User: How does this minibinder sit on its target, a CobW C-terminal domain-containing protein?

Target: MVRRDGVALANWLQAFARPVADRHAQVSSFSLTLSSPLGRAAFLAGVSRIQERFGQGLLRMKGLVCFEGEALPCEVHGVHGELYPLRTLSQWAGDDRASHLVYILRGLDAAMVRAAVCEALGQLPA

Starting design: MPIGNLTPEQLEVASAIAAELMAEQGPDAPEIDEALLEDIIDEYLKEYKGMTKEEAKDFIYWFW

Backbone model:
């Protein structure tokens, strides 16, 4: 049997996700794993474009980014579409050198936002 | 750092837990409602066995 990465899990999660209790908004999420190091300037520009495009619907973003030419990972953190100063960590946790981002959204289509983020960062959608 | 220790599959589940917690207690709440978090984790991990409760809590507290 062959299992499609990401698609089967997304369908399973949708089946178990509870409706948002907030009467005014639908909250959703996605994660993104990027295997190639990112250009620091390109990353900041890409995140800025995503913040401009989706605005207040970007409730939270947090992640660990591997920047090209840098030995240590950077923690990234955004709240309500505002990016906090990047924080370089003192070590990698293990052998994984991929970048990982998690977005929490309100009133936005997670698949559409995920695709837009991938495009803004110069990465193919998973 | 929890995010670097989770597989993509585990990260998707952990992210869904975070989104549900944020939806339930409000996206601007400054602190985690421990009882609510426990309930949400228990609900997700009843069906998904690829992650421990401790791993899910570690991610949520880091993410918050």
């Amino acid at each position: 049997m062959v299992r499609r990465d990401g698609v089967a899990l997304a369908n399973w999660l949708q089946a178990f996700a509870r409706p948002v209790a907030d009467r005014h908004a639908q909250v959703s999420s996605f994660s993104l794993t990027l295997s190639s190091p990112l250009g620091r300037a390109a990353f900041l520009a890409g995140v800025s474009r995503i913040q401009e495009r989706f605005g207040q619907g970007l409730l939270r973003m947090k992640g660990l980014v591997c920047f090209e030419g840098e030995a240590l990972p950077c923690e990234v953190h955004g709240v309500h579409g505002e990016l906090y100063p990047l924080r370089t960590l003192s070590q990698w946790a293990g052998d994984d050198r991929a970048s990982h981002l998690v977005y929490i959204l309100r009133g936005l289509d997670a698949a559409m936002v995920r695709a837009a983020v991938c495009e803004a960062l110069g990465q193919l959608p998973a | 750092m929890p995010i670097g220790n989770l597989t993509p599959e585990q990260l998707e589940v952990a992210s869904a837990i975070a989104a549900e917690l944020m939806a339930e207690q409000g996206p601007d709440a400054p602190e985690i409602d421990e009882a609510l978090l426990e309930d949400i984790i228990d609900e997700y991990l009843k069906e998904y066995k690829g992650m421990t409760k401790e791993e899910a809590k570690d991610f949520i507290y880091w993410f918050w």

Reply: Every structure and binding verdict here comes from prediction, not measurement. The binder has three helices. Its L11, A19, M22, F59 and F63 cover the target's strands around R60, V102 and I104, while helix 2 meets target W12, L13 and F16. Each round mutates the parent, the best design so far.

User: Is binding enhanced by E20→Q, A23→G and F63→H?

Reply: No, predicted binding is greatly diminished, and no reliable pose emerges. In the parent, E20 pairs with target R18, A23 touches target V27, and F63 lies against target R60, K62, V102 and I104. Polar histidine may suit that patch poorly, and glycine may loosen helix 1.

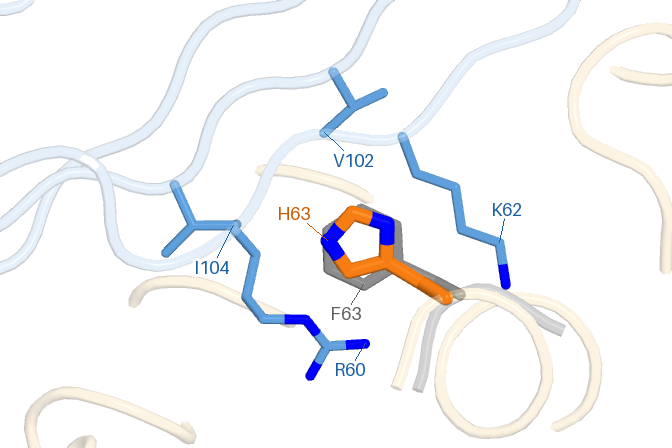
Binder F63→H beside target R60, K62, V102 and I104, with the old side chain gray, the new one orange and target residues blue. Throughout, dashed lines are the polar contacts of just the one model drawn; a bond that most other predictions lack is treated as absent in the text.

User: Does the E20→D, M22→V, E43→Q variant gain or lose affinity?

Reply: Neither; predicted affinity is about unchanged, so the parent stays. Positions 20 and 43 lose their salt bridges to target R18, and V22 keeps target I104 but not L59 or R60. The bridges seem dispensable, though new contacts elsewhere may compensate.

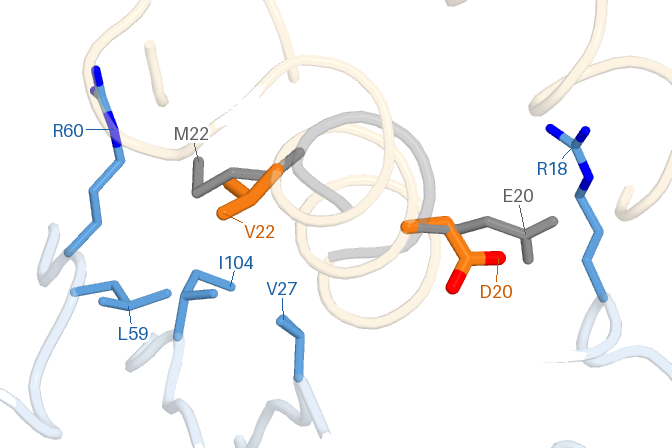
Binder M22→V and E20→D with target R18, L59, R60 and I104.

User: I3→F, E43→A and E47→K: keep or toss?

Reply: Toss; modelled binding worsens. In the opening loop, F3 retains target L64 and H100 but loses G63. On helix 2, A43 gives up target R18, and K47 loses target W12. Thinner packing in either region could be responsible.

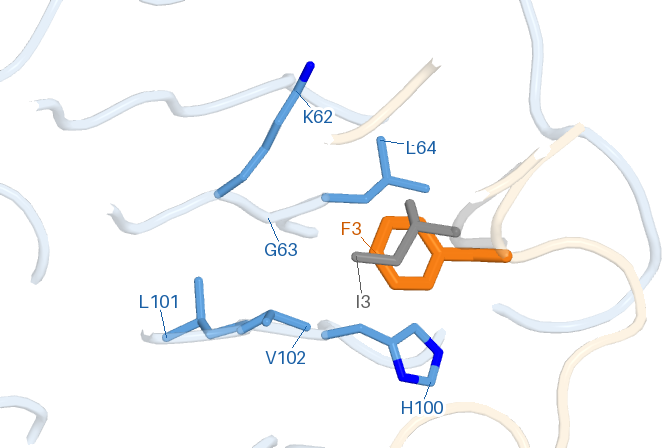
Binder I3→F near target G63, L64 and H100.

User: With E9→R, A19→V and F63→W, is binding tighter or looser?

Reply: Far looser, the prediction says, with no dependable placement. The parent's E9 touches target L9, while its A19 and F63 both meet target I104. Larger side chains at 19 and 63 may crowd the strands.

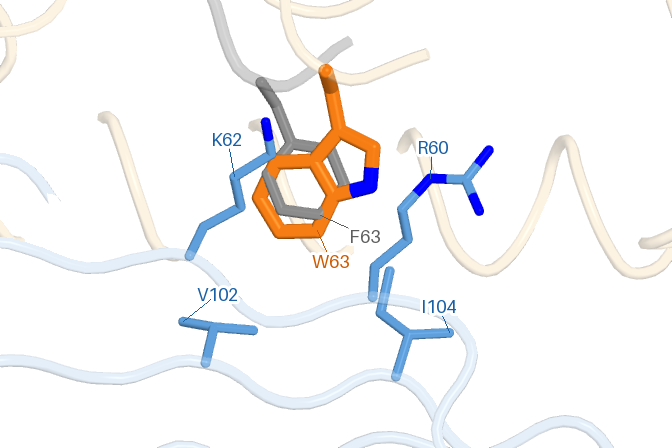
Binder F63→W with target R60, K62, V102 and I104.

User: Do I3→V, S15→A and P27→E enhance binding?

Reply: Yes, predicted binding is enhanced, and this becomes the parent. V3 still touches target L64 and H100, and A15 keeps the backbone hydrogen bond to target S29. Loop residue E27 stays against target L59 and adds a salt bridge to target R106. That bridge or alanine's preference for helices could help, but no mutation is isolated.

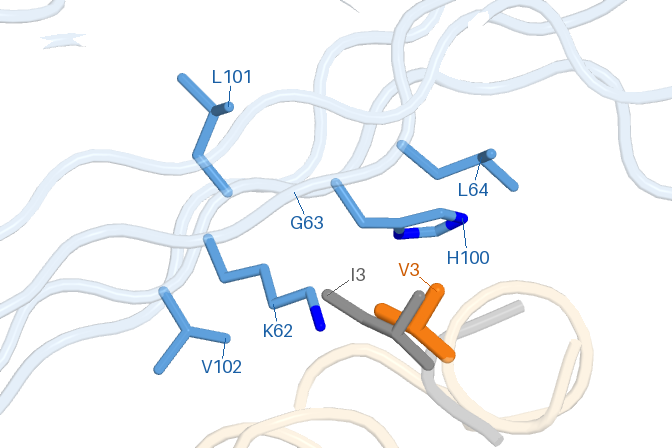
Binder I3→V beside target G63, L64 and H100.

User: Tell me whether A15→V, A23→S and E24→Y gain or lose affinity.

Reply: They lose a great deal of predicted affinity. V15 presses on target S29, V102 and I104 but lacks the backbone hydrogen bond. S23 preserves the contacts with target H24 and V27, and position 24 remains peripheral. Branched valine may wedge helix 1 away from the strands.

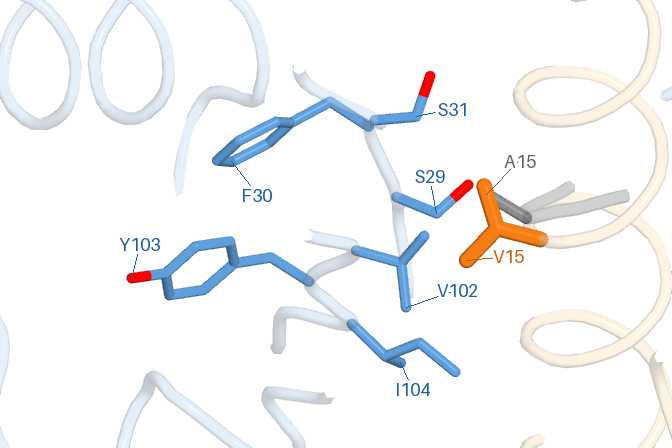
Binder A15→V facing target S29, V102 and I104.

User: Keep or toss L11→F, E24→S and E43→F?

Reply: Toss; binding is expected to worsen. F11 adds target V102, F43 spreads from target F16 to A17 and R18, and S24 makes no lasting contact. Meanwhile binder V3 loses target L64 and H100, so the added bulk may displace the opening loop.

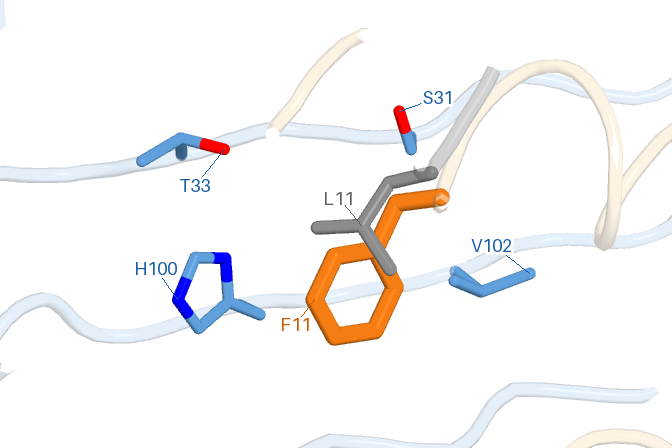
Binder L11→F among target S31, T33, H100 and V102.

User: Does E27→D bind more tightly or more loosely than the parent?

Reply: Neither; it is predicted to bind about as well, and E27 stays. The shorter acid keeps target L59 and the R106 salt bridge and adds a hydrogen bond to target H80. Either length appears to fit this loop.

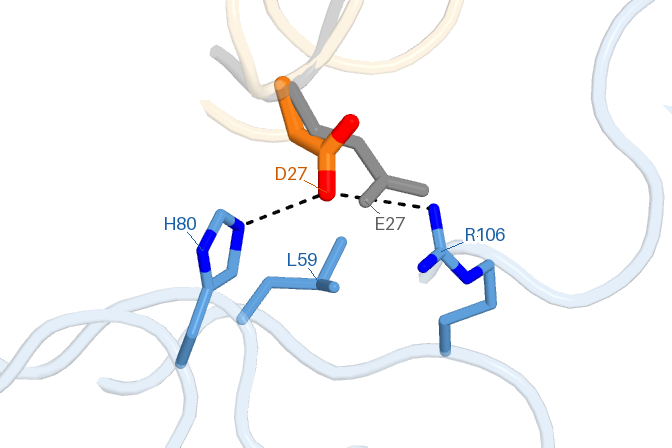
Binder E27→D with target L59, H80 and R106.

User: Is binding enhanced by M22→D, E27→Y and F63→Y?

Reply: No, computed binding falls sharply, and the pose is uncertain. The parent's M22 covers target L59, R60 and I104, its F63 shares that patch, and its E27 pairs with target R106. Burying a charge or a hydroxyl on the greasy patch is plausibly costly.

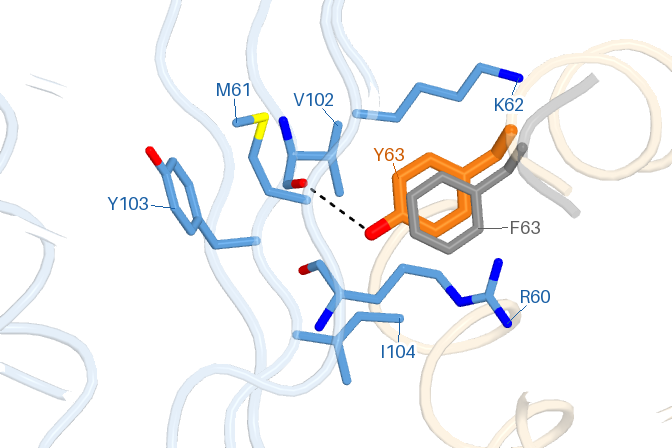
Binder F63→Y near target R60, K62, V102 and I104.

User: Do P8→K, A15→I and I41→V gain or lose affinity?

Reply: They lose heavily in prediction, leaving no trustworthy pose. In the parent, P8 rests on target T33, A15 bonds to target S29, and I41 makes no steady contact. Another branched residue at 15 accompanies a large loss, suggesting limited room, although the other mutations may contribute.

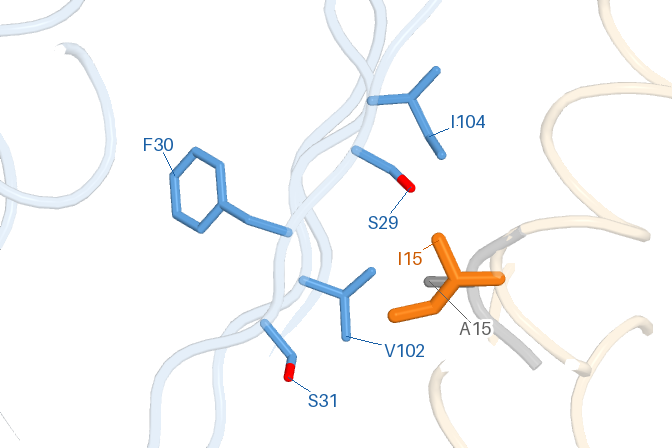
Binder A15→I facing target S29, S31, V102 and I104.

User: A16→K: keep or toss, binding-wise?

Reply: Either; predicted binding is essentially unaffected, so A16 remains. Alanine makes a backbone hydrogen bond to target S29, which lysine only grazes. This spot on helix 1 seems to tolerate a long, flexible side chain.

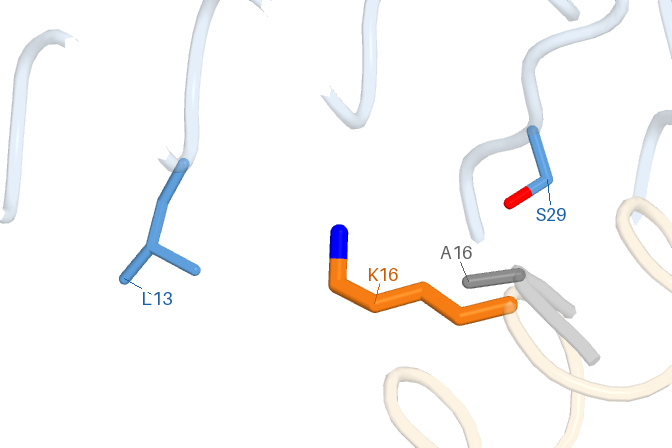
Binder A16→K beside target L13 and S29.

User: Is binding tighter or looser with M22→K, E47→V and Y48→M?

Reply: Much looser in the model, and the binder sits differently. K22 leaves the patch around target I104, positions 47 and 48 both leave target W12, and V47 lands on target G63 and H100. A charge at 22, weaker packing around W12, or both could undo the original arrangement.

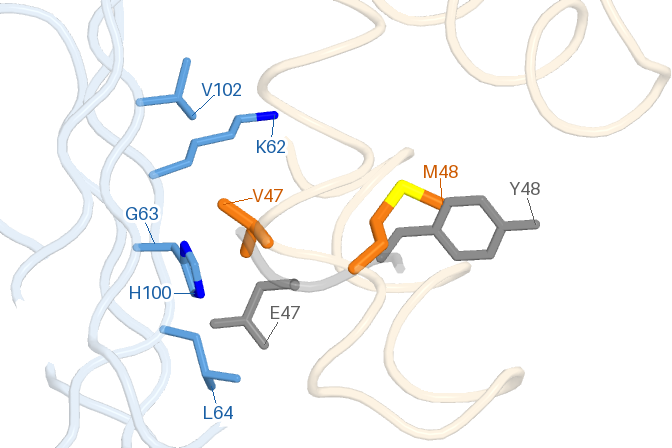
Binder E47→V and Y48→M, with the old binder laid onto the new pose, near target G63, L64 and H100.

User: Does N5→D enhance binding?

Reply: No, predicted binding is essentially unaltered, and the parent stands. N5 in the opening loop brushes target A93 and G94, while D5 brushes only A93. The charge probably matters little at this edge.

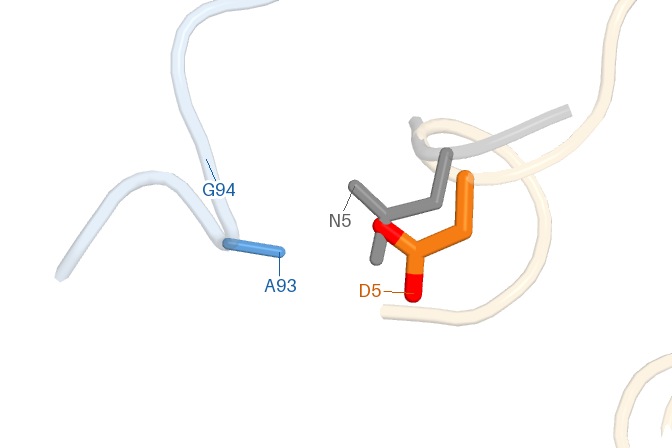
Binder N5→D near target A93 and G94.

User: Does L21→Y gain or lose affinity?

Reply: Neither; computed affinity is about level, so L21 stays. Both side chains lack steady contact with the target, suggesting that this part of helix 1 faces away.

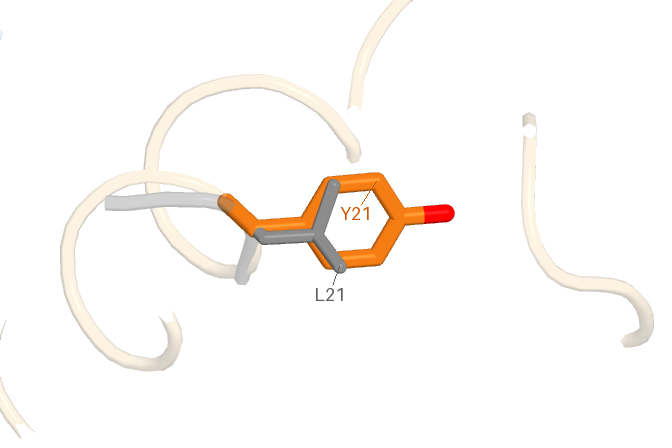
Binder L21→Y, with no target residue close enough to draw.

User: E27→A: keep or toss?

Reply: Either; modelled binding hardly moves, and E27 is retained. Alanine loses the salt bridge to target R106, keeps target L59 and gains a backbone hydrogen bond to target R60. The bridge therefore looks optional, which weakens it as an explanation for the earlier gain.

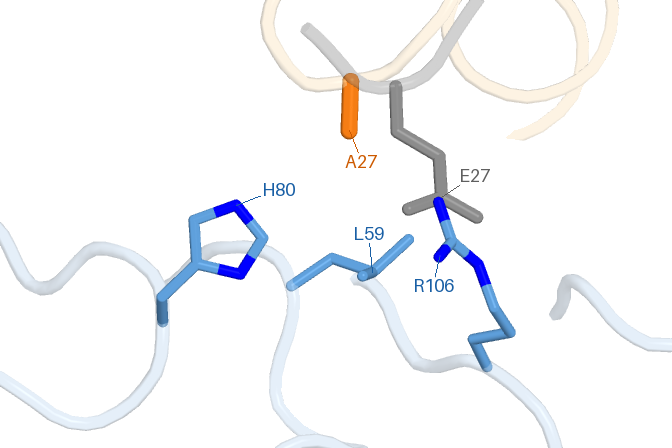
Binder E27→A with target L59, H80 and R106.

User: Do L11→R, A16→M and E43→M tighten or loosen binding?

Reply: They are predicted to loosen it. R11 keeps target H100 and hydrogen-bonds to target T33. M16 trades the backbone bond to target S29 for contact with L13, and M43 only skims target F16. Those losses, or a charge at 11, may outweigh the additions.

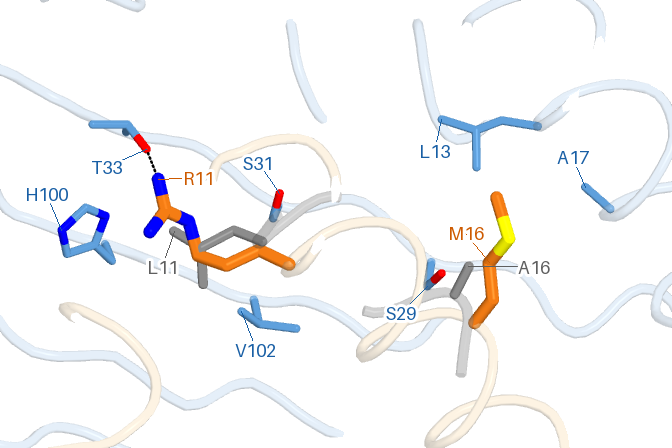
Binder L11→R and A16→M with target L13, S29, T33 and H100.

User: Is binding enhanced by W64→L?

Reply: Yes, predicted binding is enhanced, making this the parent. The binder's terminal tryptophan makes a backbone hydrogen bond to target R60, whereas leucine packs against that residue. This lone mutation earns the credit, perhaps because leucine fits better along arginine's hydrocarbon stem.

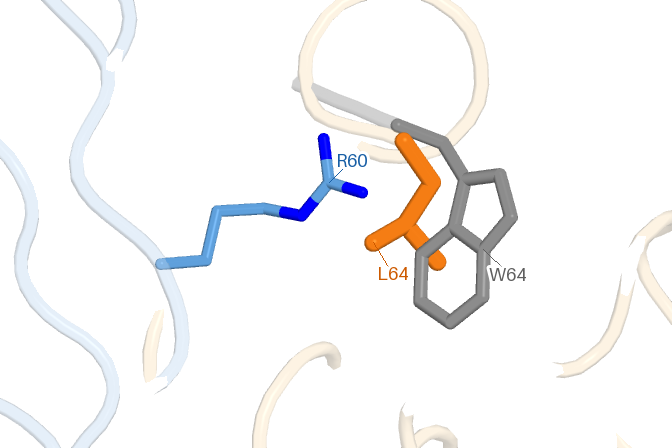
Binder W64→L beside target R60.

User: Which design is best overall?

Reply: The one carrying I3→V, S15→A, P27→E and W64→L. It has a confidently modelled interface and is predicted to bind far better than the start.

Final design: MPVGNLTPEQLEVAAAIAAELMAEQGEDAPEIDEALLEDIIDEYLKEYKGMTKEEAKDFIYWFL

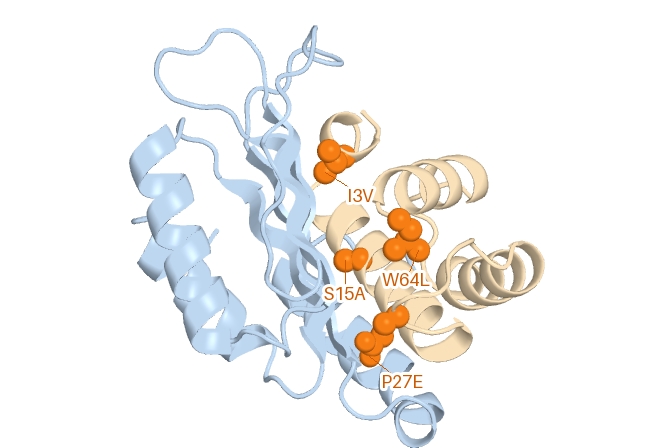
The final complex, with the target pale blue, the binder pale orange and side chains that differ from the start as orange spheres.

User: What does this target want from a binder?

Reply: The predictions favor nonpolar cover for its strands: binder A19 and M22 on target I104, binder F59 and F63 on target V102, and leucine at binder position 64 against target R60. Valine also seems tolerated at 22. Around that core, binder V3 and L11 meet target H100, binder E12 and W62 hydrogen-bond to target S31 and E75 respectively, and binder Y44, E47 and Y48 hold the target helix bearing W12 and F16.

They also favor a small residue at binder position 15, while 5, 16, 21 and 27 accept the single mutations tried. They disfavor branched residues at 15, charges at 22, larger residues at 11, other rings at 63 and losing contact with target W12, though each warning is inferred from mutations made in combination.